The target is an SseB protein N-terminal domain-containing protein from Actinomycetes.

Target sequence: MSSPDSGRPLPHSLDAPADDGLPDPGLEQAIGEWATASGDTSGHQRAVIEAFRIARLYVPAVSPERDRIGMVALRREDGMTAIALFTSIDRLTAWKPEARPLPHLGSVVAAMAKEDGHTMCVIDIDGPITATLPIEAILAD

Starting binder sequence: PPPARPVNVLVWVLAERFRRRRGRERVPIQVFVFRDRNGLPVPVFRFRFEADGDVRVEREFELDGERIRVTVEFRRGRLRVRIR

The two are predicted to dock like this:
């Protein structure tokens, strides 16, 4: 491991310039605007869905029982299930410090979650703003 | 049409599953209680425990001056959640 102040020219930046572990700016902004909106928020929800489809989300690495990305689903008392997703590495590790954050495109992870029988995505559970999106809406494009 | 829970309260429960090892495994369970807000649930209470075999956990908290009771049962790898 090279020190950042050792004068090594940006090998760390080149290793992960597109994946710095921070929230996708468009998605972060869309969620924030949704959370502060009043009145009819249907347009805000649509904007979050659109940003989600093209955003990088972090999925907690799942048990080696399956070589698939995912986690034990969130369950609601009516039996509905959801996959938990995170906008940043910090938000994922705050929730589950031992999980490995794996980046995936939002549209791809929604399709994977549908194959597993989930109907919702829960974004940033235990985070500053939690958002839920119906998988069917994400995939309806 | 029972009044089984307060208006606009949702409970999401996570039971984490790890690859089965030889022997018994403790299952971390996290319980998140939200007030629903059009797809932006607002957290109002949370707790966690580990299920070592079959367990039943009950917690009470106050929300808007009302006492709310959440019961989580974990039996044979299955969850049952009740709000009162």

All structures and all changes in binding described here come from computation, not experiment.

## Trial 1: F32A

The binder mutation F32A is predicted to be deleterious. In the starting design, the first parent, Phe32 projects from strand 2 onto the target loop residues Ile125 and Asp126. Alanine removes the ring and probably leaves this patch poorly covered, although the variant cannot be placed reliably enough to inspect its contacts. Phe32 is retained.

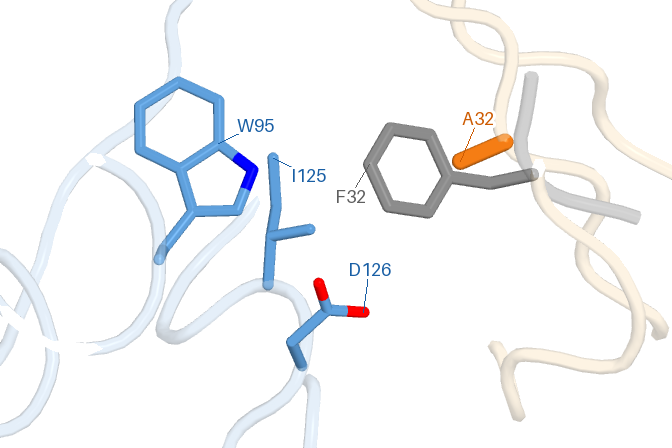
F32A, with the old side chain in gray, the new one in orange, and target Trp95, Ile125 and Asp126 in blue. In every panel, a dashed line is a polar contact in that particular model; the description keeps to bonds found in a majority of the models.

## Trial 2: Q30R

Q30R, also in strand 2, is predicted to be neutral. Gln30 only grazes target Trp95, whereas the longer arginine donates a hydrogen bond to its backbone. Meanwhile, binder Phe32 loses its packing against target Asp126, and binder Phe34 against target Thr130. Gain and loss may cancel, and the parent is unchanged.

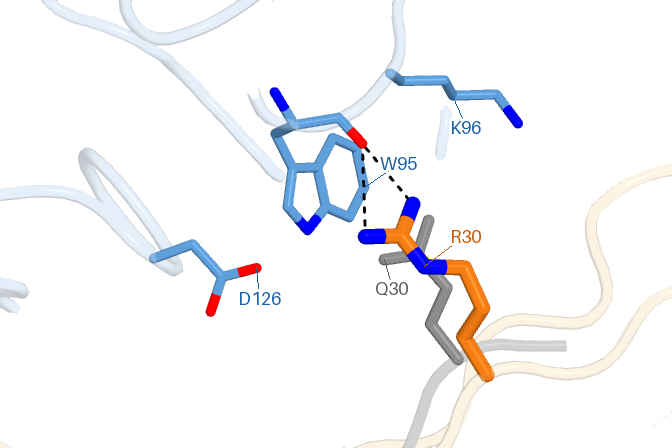
Q30R, shown with target Trp95, Lys96 and Asp126.

## Trial 3: G39R

With G39R, predicted affinity falls. Gly39 lies in a binder loop and hydrogen-bonds through its backbone to Thr132 in a target strand. Glycine permits close approaches and backbone angles that other residues disfavor, so arginine may disturb this pairing. The variant has no dependable modelled position to confirm that idea, and it is discarded.

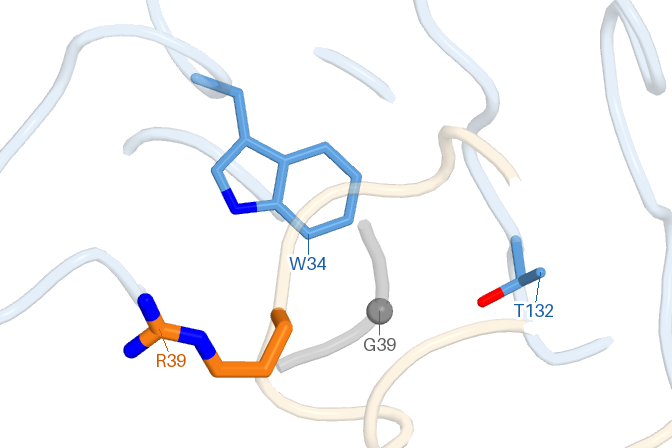
G39R laid onto the parent's pose, beside target Trp34 and Thr132.

## Trial 4: F32Y

F32Y is computed to be favorable. The ring still rests on target Ile125 and now packs against Leu74 in place of Asp126, while the tyrosine adds a hydrogen bond to target Trp95. Taken with the alanine result, this suggests a site that needs a ring's bulk and also offers a polar partner for a hydroxyl at its tip. This variant becomes the parent.

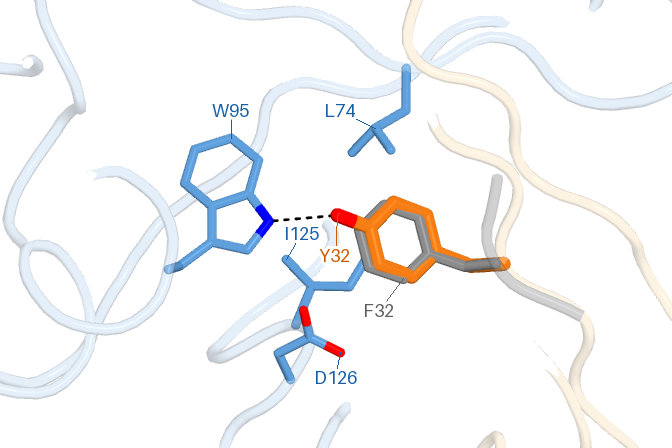
F32Y among target Leu74, Trp95, Ile125 and Asp126.

## Trial 5: P41L and V81I

When P41L and V81I are made together, predicted affinity rises sharply. In binder strand 3, Pro41 lies against target Thr130, Ala131 and Thr132 but has no backbone NH to donate. Leu41 keeps the threonine contacts and forms a main-chain hydrogen bond with Thr130. In strand 6, Val81 touches target Glu77, and the larger isoleucine also reaches Arg75 and Arg76.

Elsewhere, binder Gly39 recovers bonds to target Thr132 that the parent's model lacks, and binder Arg21 meets target Glu65, while binder Phe34, Arg37 and Asn38 lose contacts. Better strand pairing and broader packing are both plausible causes, and the trial does not separate them. Both mutations are carried forward.

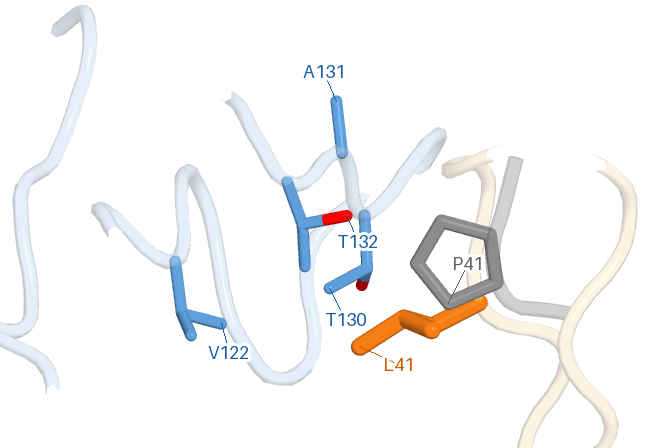
P41L, shown with target Val122, Thr130, Ala131 and Thr132.

## Trial 6: Y32P and R46H

For Y32P with R46H, the predicted effect is strongly negative. The binder loses the contacts of Tyr32 with target Trp95 and Ile125, as well as the salt bridge from Arg46 to target Asp126. Neither replacement holds a lasting contact, and binder strand 1 also loses some. Proline suits strands poorly, and histidine is shorter than arginine and mostly uncharged, so either could be responsible. Neither is kept.

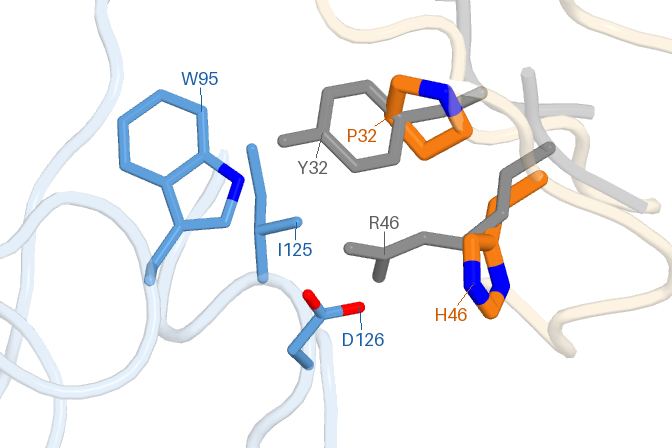
Y32P and R46H, shown with target Trp95, Ile125 and Asp126.

## Trial 7: L41F

L41F is predicted to be strongly deleterious. Phenylalanine preserves the backbone bond to target Thr130 and the packing on Thr130 and Thr132, and even reaches Val122, so the local contacts do not explain the result. Farther away, binder Trp12, Leu14 and Arg21 lose touch with target Met80, Leu74 and Glu65, respectively. The ring may be accommodated at the expense of the wider fit. Leu41 stays.

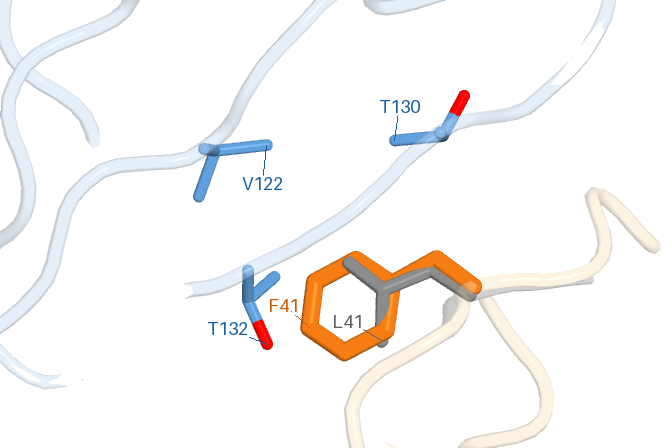
L41F beside target Val122, Thr130 and Thr132.

## Trial 8: L10R and L41F

The combination of L10R and L41F is predicted to be neutral. In binder strand 1, Arg10 keeps leucine's packing against target Arg76, despite their like charges, and adds a salt bridge to Glu77. Phe41 here makes the same contacts as Leu41, without reaching target Val122. The cost of phenylalanine thus seems to depend on context: the salt bridge may offset it, or the ring may settle differently. The parent stands.

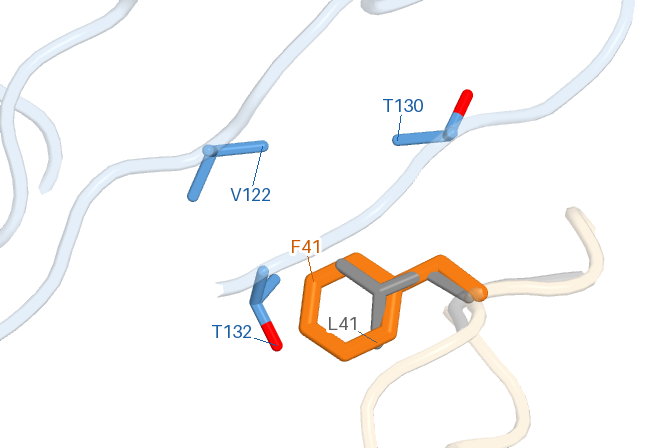
L41F in the double mutant, with target Val122, Thr130 and Thr132.

## Trial 9: L14P and L41I

L14P with L41I is computed to be highly unfavorable. Ile41 reproduces the contacts of Leu41, but Pro14 gives up the hydrophobic packing of Leu14 on target Leu74 and Trp95. The binder shifts, and although Trp12 and Tyr32 find new partners, its Val11 loses backbone bonding to target Glu77. Disruption of strand 1 by proline is the likelier cause, but neither mutation is tested alone. Both are dropped.

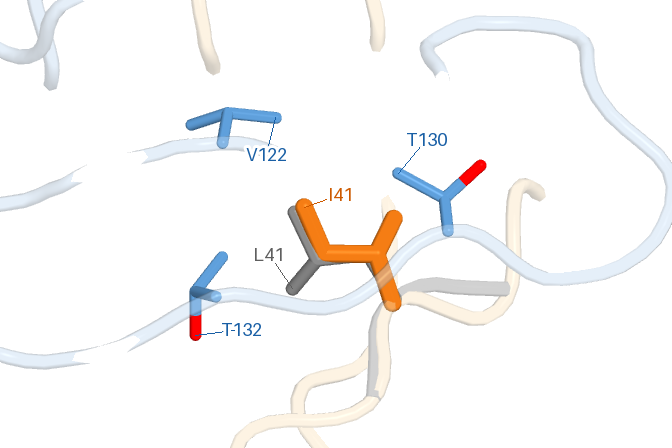
L41I, shown with target Val122, Thr130 and Thr132.

## Trial 10: N38Y

N38Y leaves predicted affinity about where it was. In its binder loop, Asn38 only brushes target Trp34 and Thr41, and tyrosine likewise just skims Trp34. The added aromatic surface apparently finds little to bury itself against, and the mutation is not adopted.

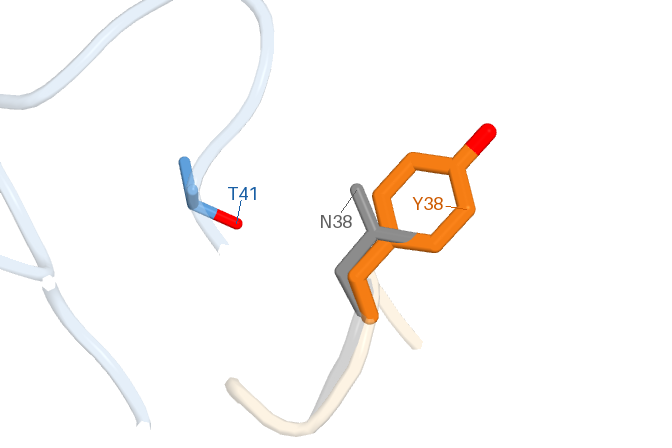
N38Y near target Thr41.

## Trial 11: V11H

The predicted effect of V11H is negative. Val11 ties binder strand 1 to target Glu77 through backbone hydrogen bonds. With histidine these disappear, the binder moves, and only glancing contacts with target Ala73, Leu74 and Arg75 replace them. The neighboring binder residue Trp12 also loses packing. Valine's preference for extended conformations may help hold this strand in place, and Val11 is retained.

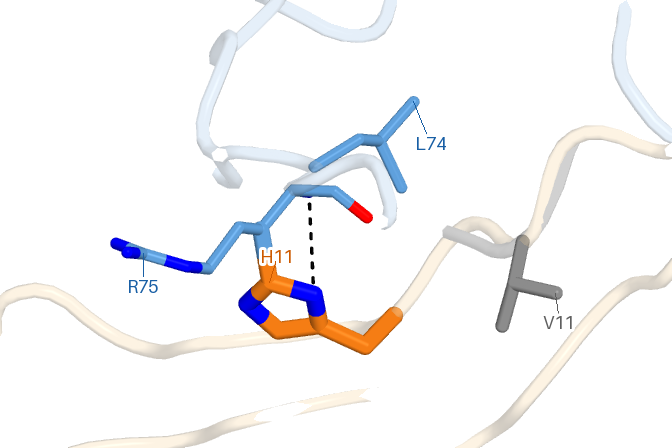
V11H with the parent laid onto the new pose, beside target Leu74 and Arg75.

## Trial 12: I81K

With I81K, predicted affinity falls steeply. Ile81 lies across target Arg75, Arg76 and Glu77. Lysine still packs on the latter two and hydrogen-bonds to the backbones of both arginines, but binder Val11 loses its main-chain pairing with Glu77, and binder Trp12 and Arg21 also shed contacts. A positive charge beside the arginines may cost more than its hydrogen bonds return. The parent keeps Ile81.

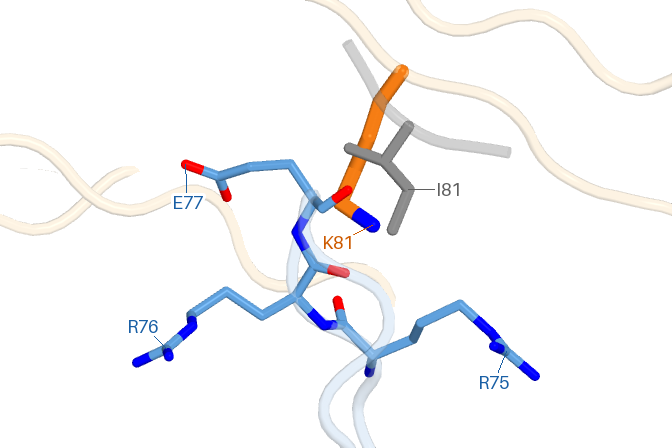
I81K against target Arg75, Arg76 and Glu77.

## Trial 13: L10N

L10N is predicted to be beneficial. Leu10 packs only against target Arg76, whereas asparagine also lies against Glu77 and hydrogen-bonds to it. This apparently outweighs some lost packing by binder Trp12 and Arg21. Like arginine in trial 8, asparagine offers the glutamate a hydrogen-bond donor, which leucine's side chain cannot. The variant becomes the parent.

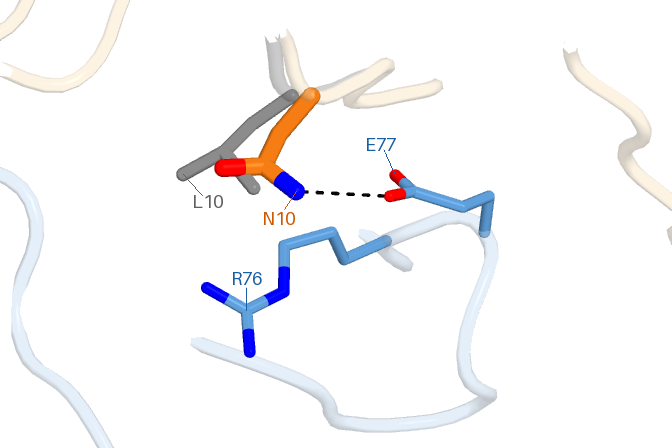
L10N beside target Arg76 and Glu77.

## Trial 14: W12F and F18K

Together, W12F and F18K have little predicted effect. Binder Trp12 covers target Leu74, Arg76, Met80, Ala82 and Val122. The smaller phenylalanine gives up Met80 and Ala82, while binder Ile81 gains packing on target Arg76. In a binder loop, Phe18 scarcely reaches target Arg66, and lysine makes no persistent contact. A smaller ring at position 12 seems adequate, but the pair is not kept.

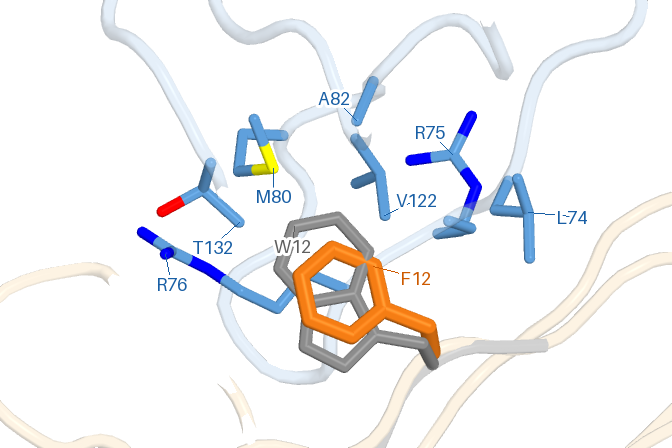
W12F among target residues including Leu74, Arg76, Met80, Ala82 and Val122.

## Trial 15: F18K and V42I

F18K paired with V42I is predicted to be neutral. Lys18 again forfeits only a marginal contact with target Arg66, and position 42 in binder strand 3 has no stable target contact with either side chain. Binder Phe34 gains packing on target Thr130 as binder Trp12 loses target Met80. Both mutated positions appear peripheral, and the parent is unchanged.

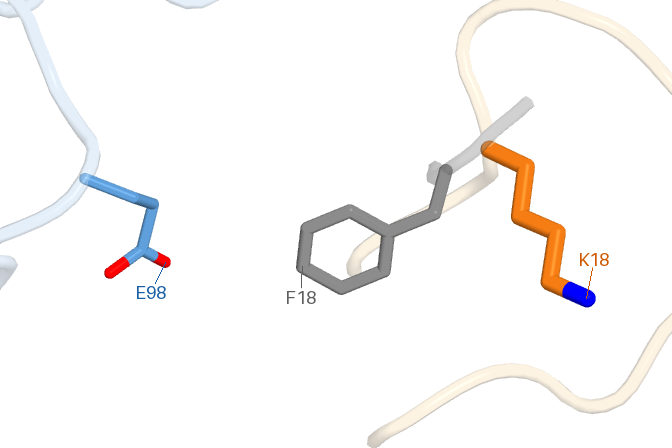
F18K, shown with target Glu98.

## Trial 16: W12F and V55R

With W12F and V55R, predicted affinity is essentially unchanged. Phe12 again holds target Leu74, Arg76 and Val122 while releasing Met80 and Ala82. Position 55, in binder strand 4, does not engage the target steadily as valine or arginine. Agreement with trial 14 supports the inference that either ring serves at position 12. Neither mutation is carried forward.

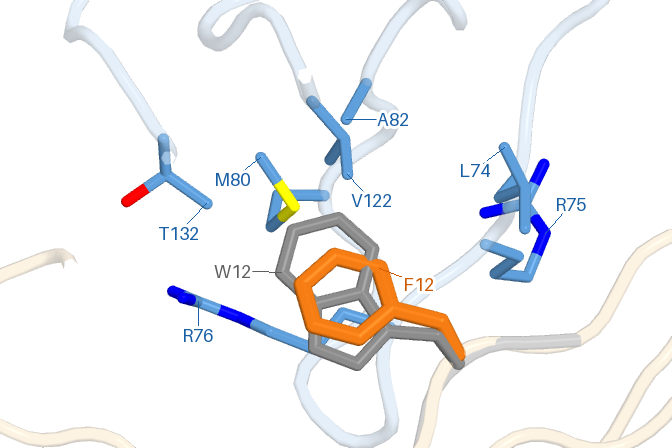
W12F in this double mutant, with target residues including Leu74, Arg76, Met80 and Val122.

## Trial 17: L40I

L40I is computed to be neither favorable nor unfavorable. In binder strand 3, Leu40 packs against Trp34 and Ala35 of a target helix and Ala131 of a target strand. Isoleucine keeps these partners and adds target Ile129 without evident benefit, suggesting that either isomer covers this hydrophobic patch well enough. Leu40 remains.

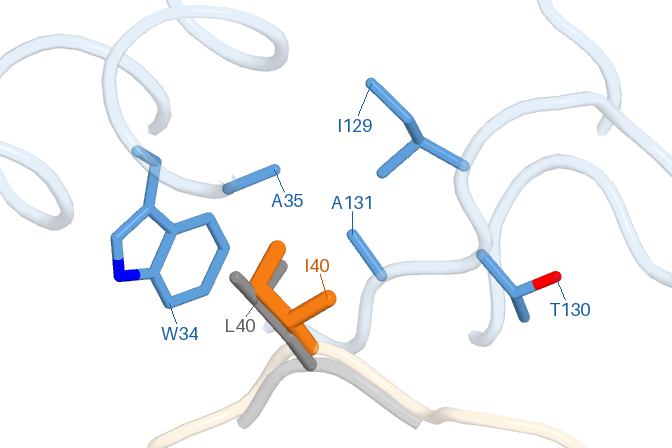
L40I among target Trp34, Ala35, Ile129, Thr130 and Ala131.

## The final design and the target's preferences

The best design is that of trial 13. It carries L10N, F32Y, P41L and V81I, and its predicted binding is far better than that of the start, with a confidently modelled interface.

Final binder sequence: PPPARPVNVNVWVLAERFRRRRGRERVPIQVYVFRDRNGLLVPVFRFRFEADGDVRVEREFELDGERIRVTVEFRRGRLRIRIR

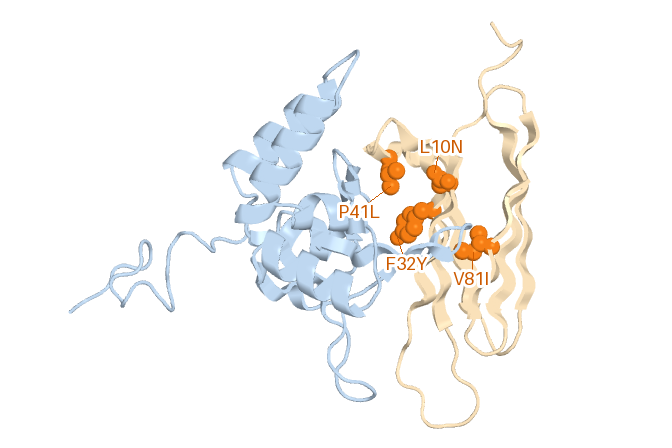
The final complex, with the target in pale blue, the binder in pale orange and the side chains that differ from the start as orange spheres.

The predictions favor a binder that pairs its backbone with two stretches of the target. Binder Val11 and Val13 bond to target Glu77 and Arg75, while binder Gly39 and Leu41 bond to target Thr132 and Thr130. Among the residues tried, these pairings appear best served by a strand-forming valine at 11, glycine at 39 and leucine at 41.

Around this framework, the models favor a hydrogen-bond donor at binder position 10, an aromatic ring at 12, tyrosine at 32, and aliphatic side chains at 14, 40 and 81. Binder Arg46 supplies a salt bridge to target Asp126, although its separate worth is untested. The predictions argue against removing the ring at 32, and against histidine at 11, arginine at 39 and lysine at 81. Phenylalanine at 41 is risky, and proline at 14 or 32 is suspect, though tried only in double mutants. Throughout, an added contact does not ensure higher predicted affinity, especially when strand pairing or packing is lost elsewhere.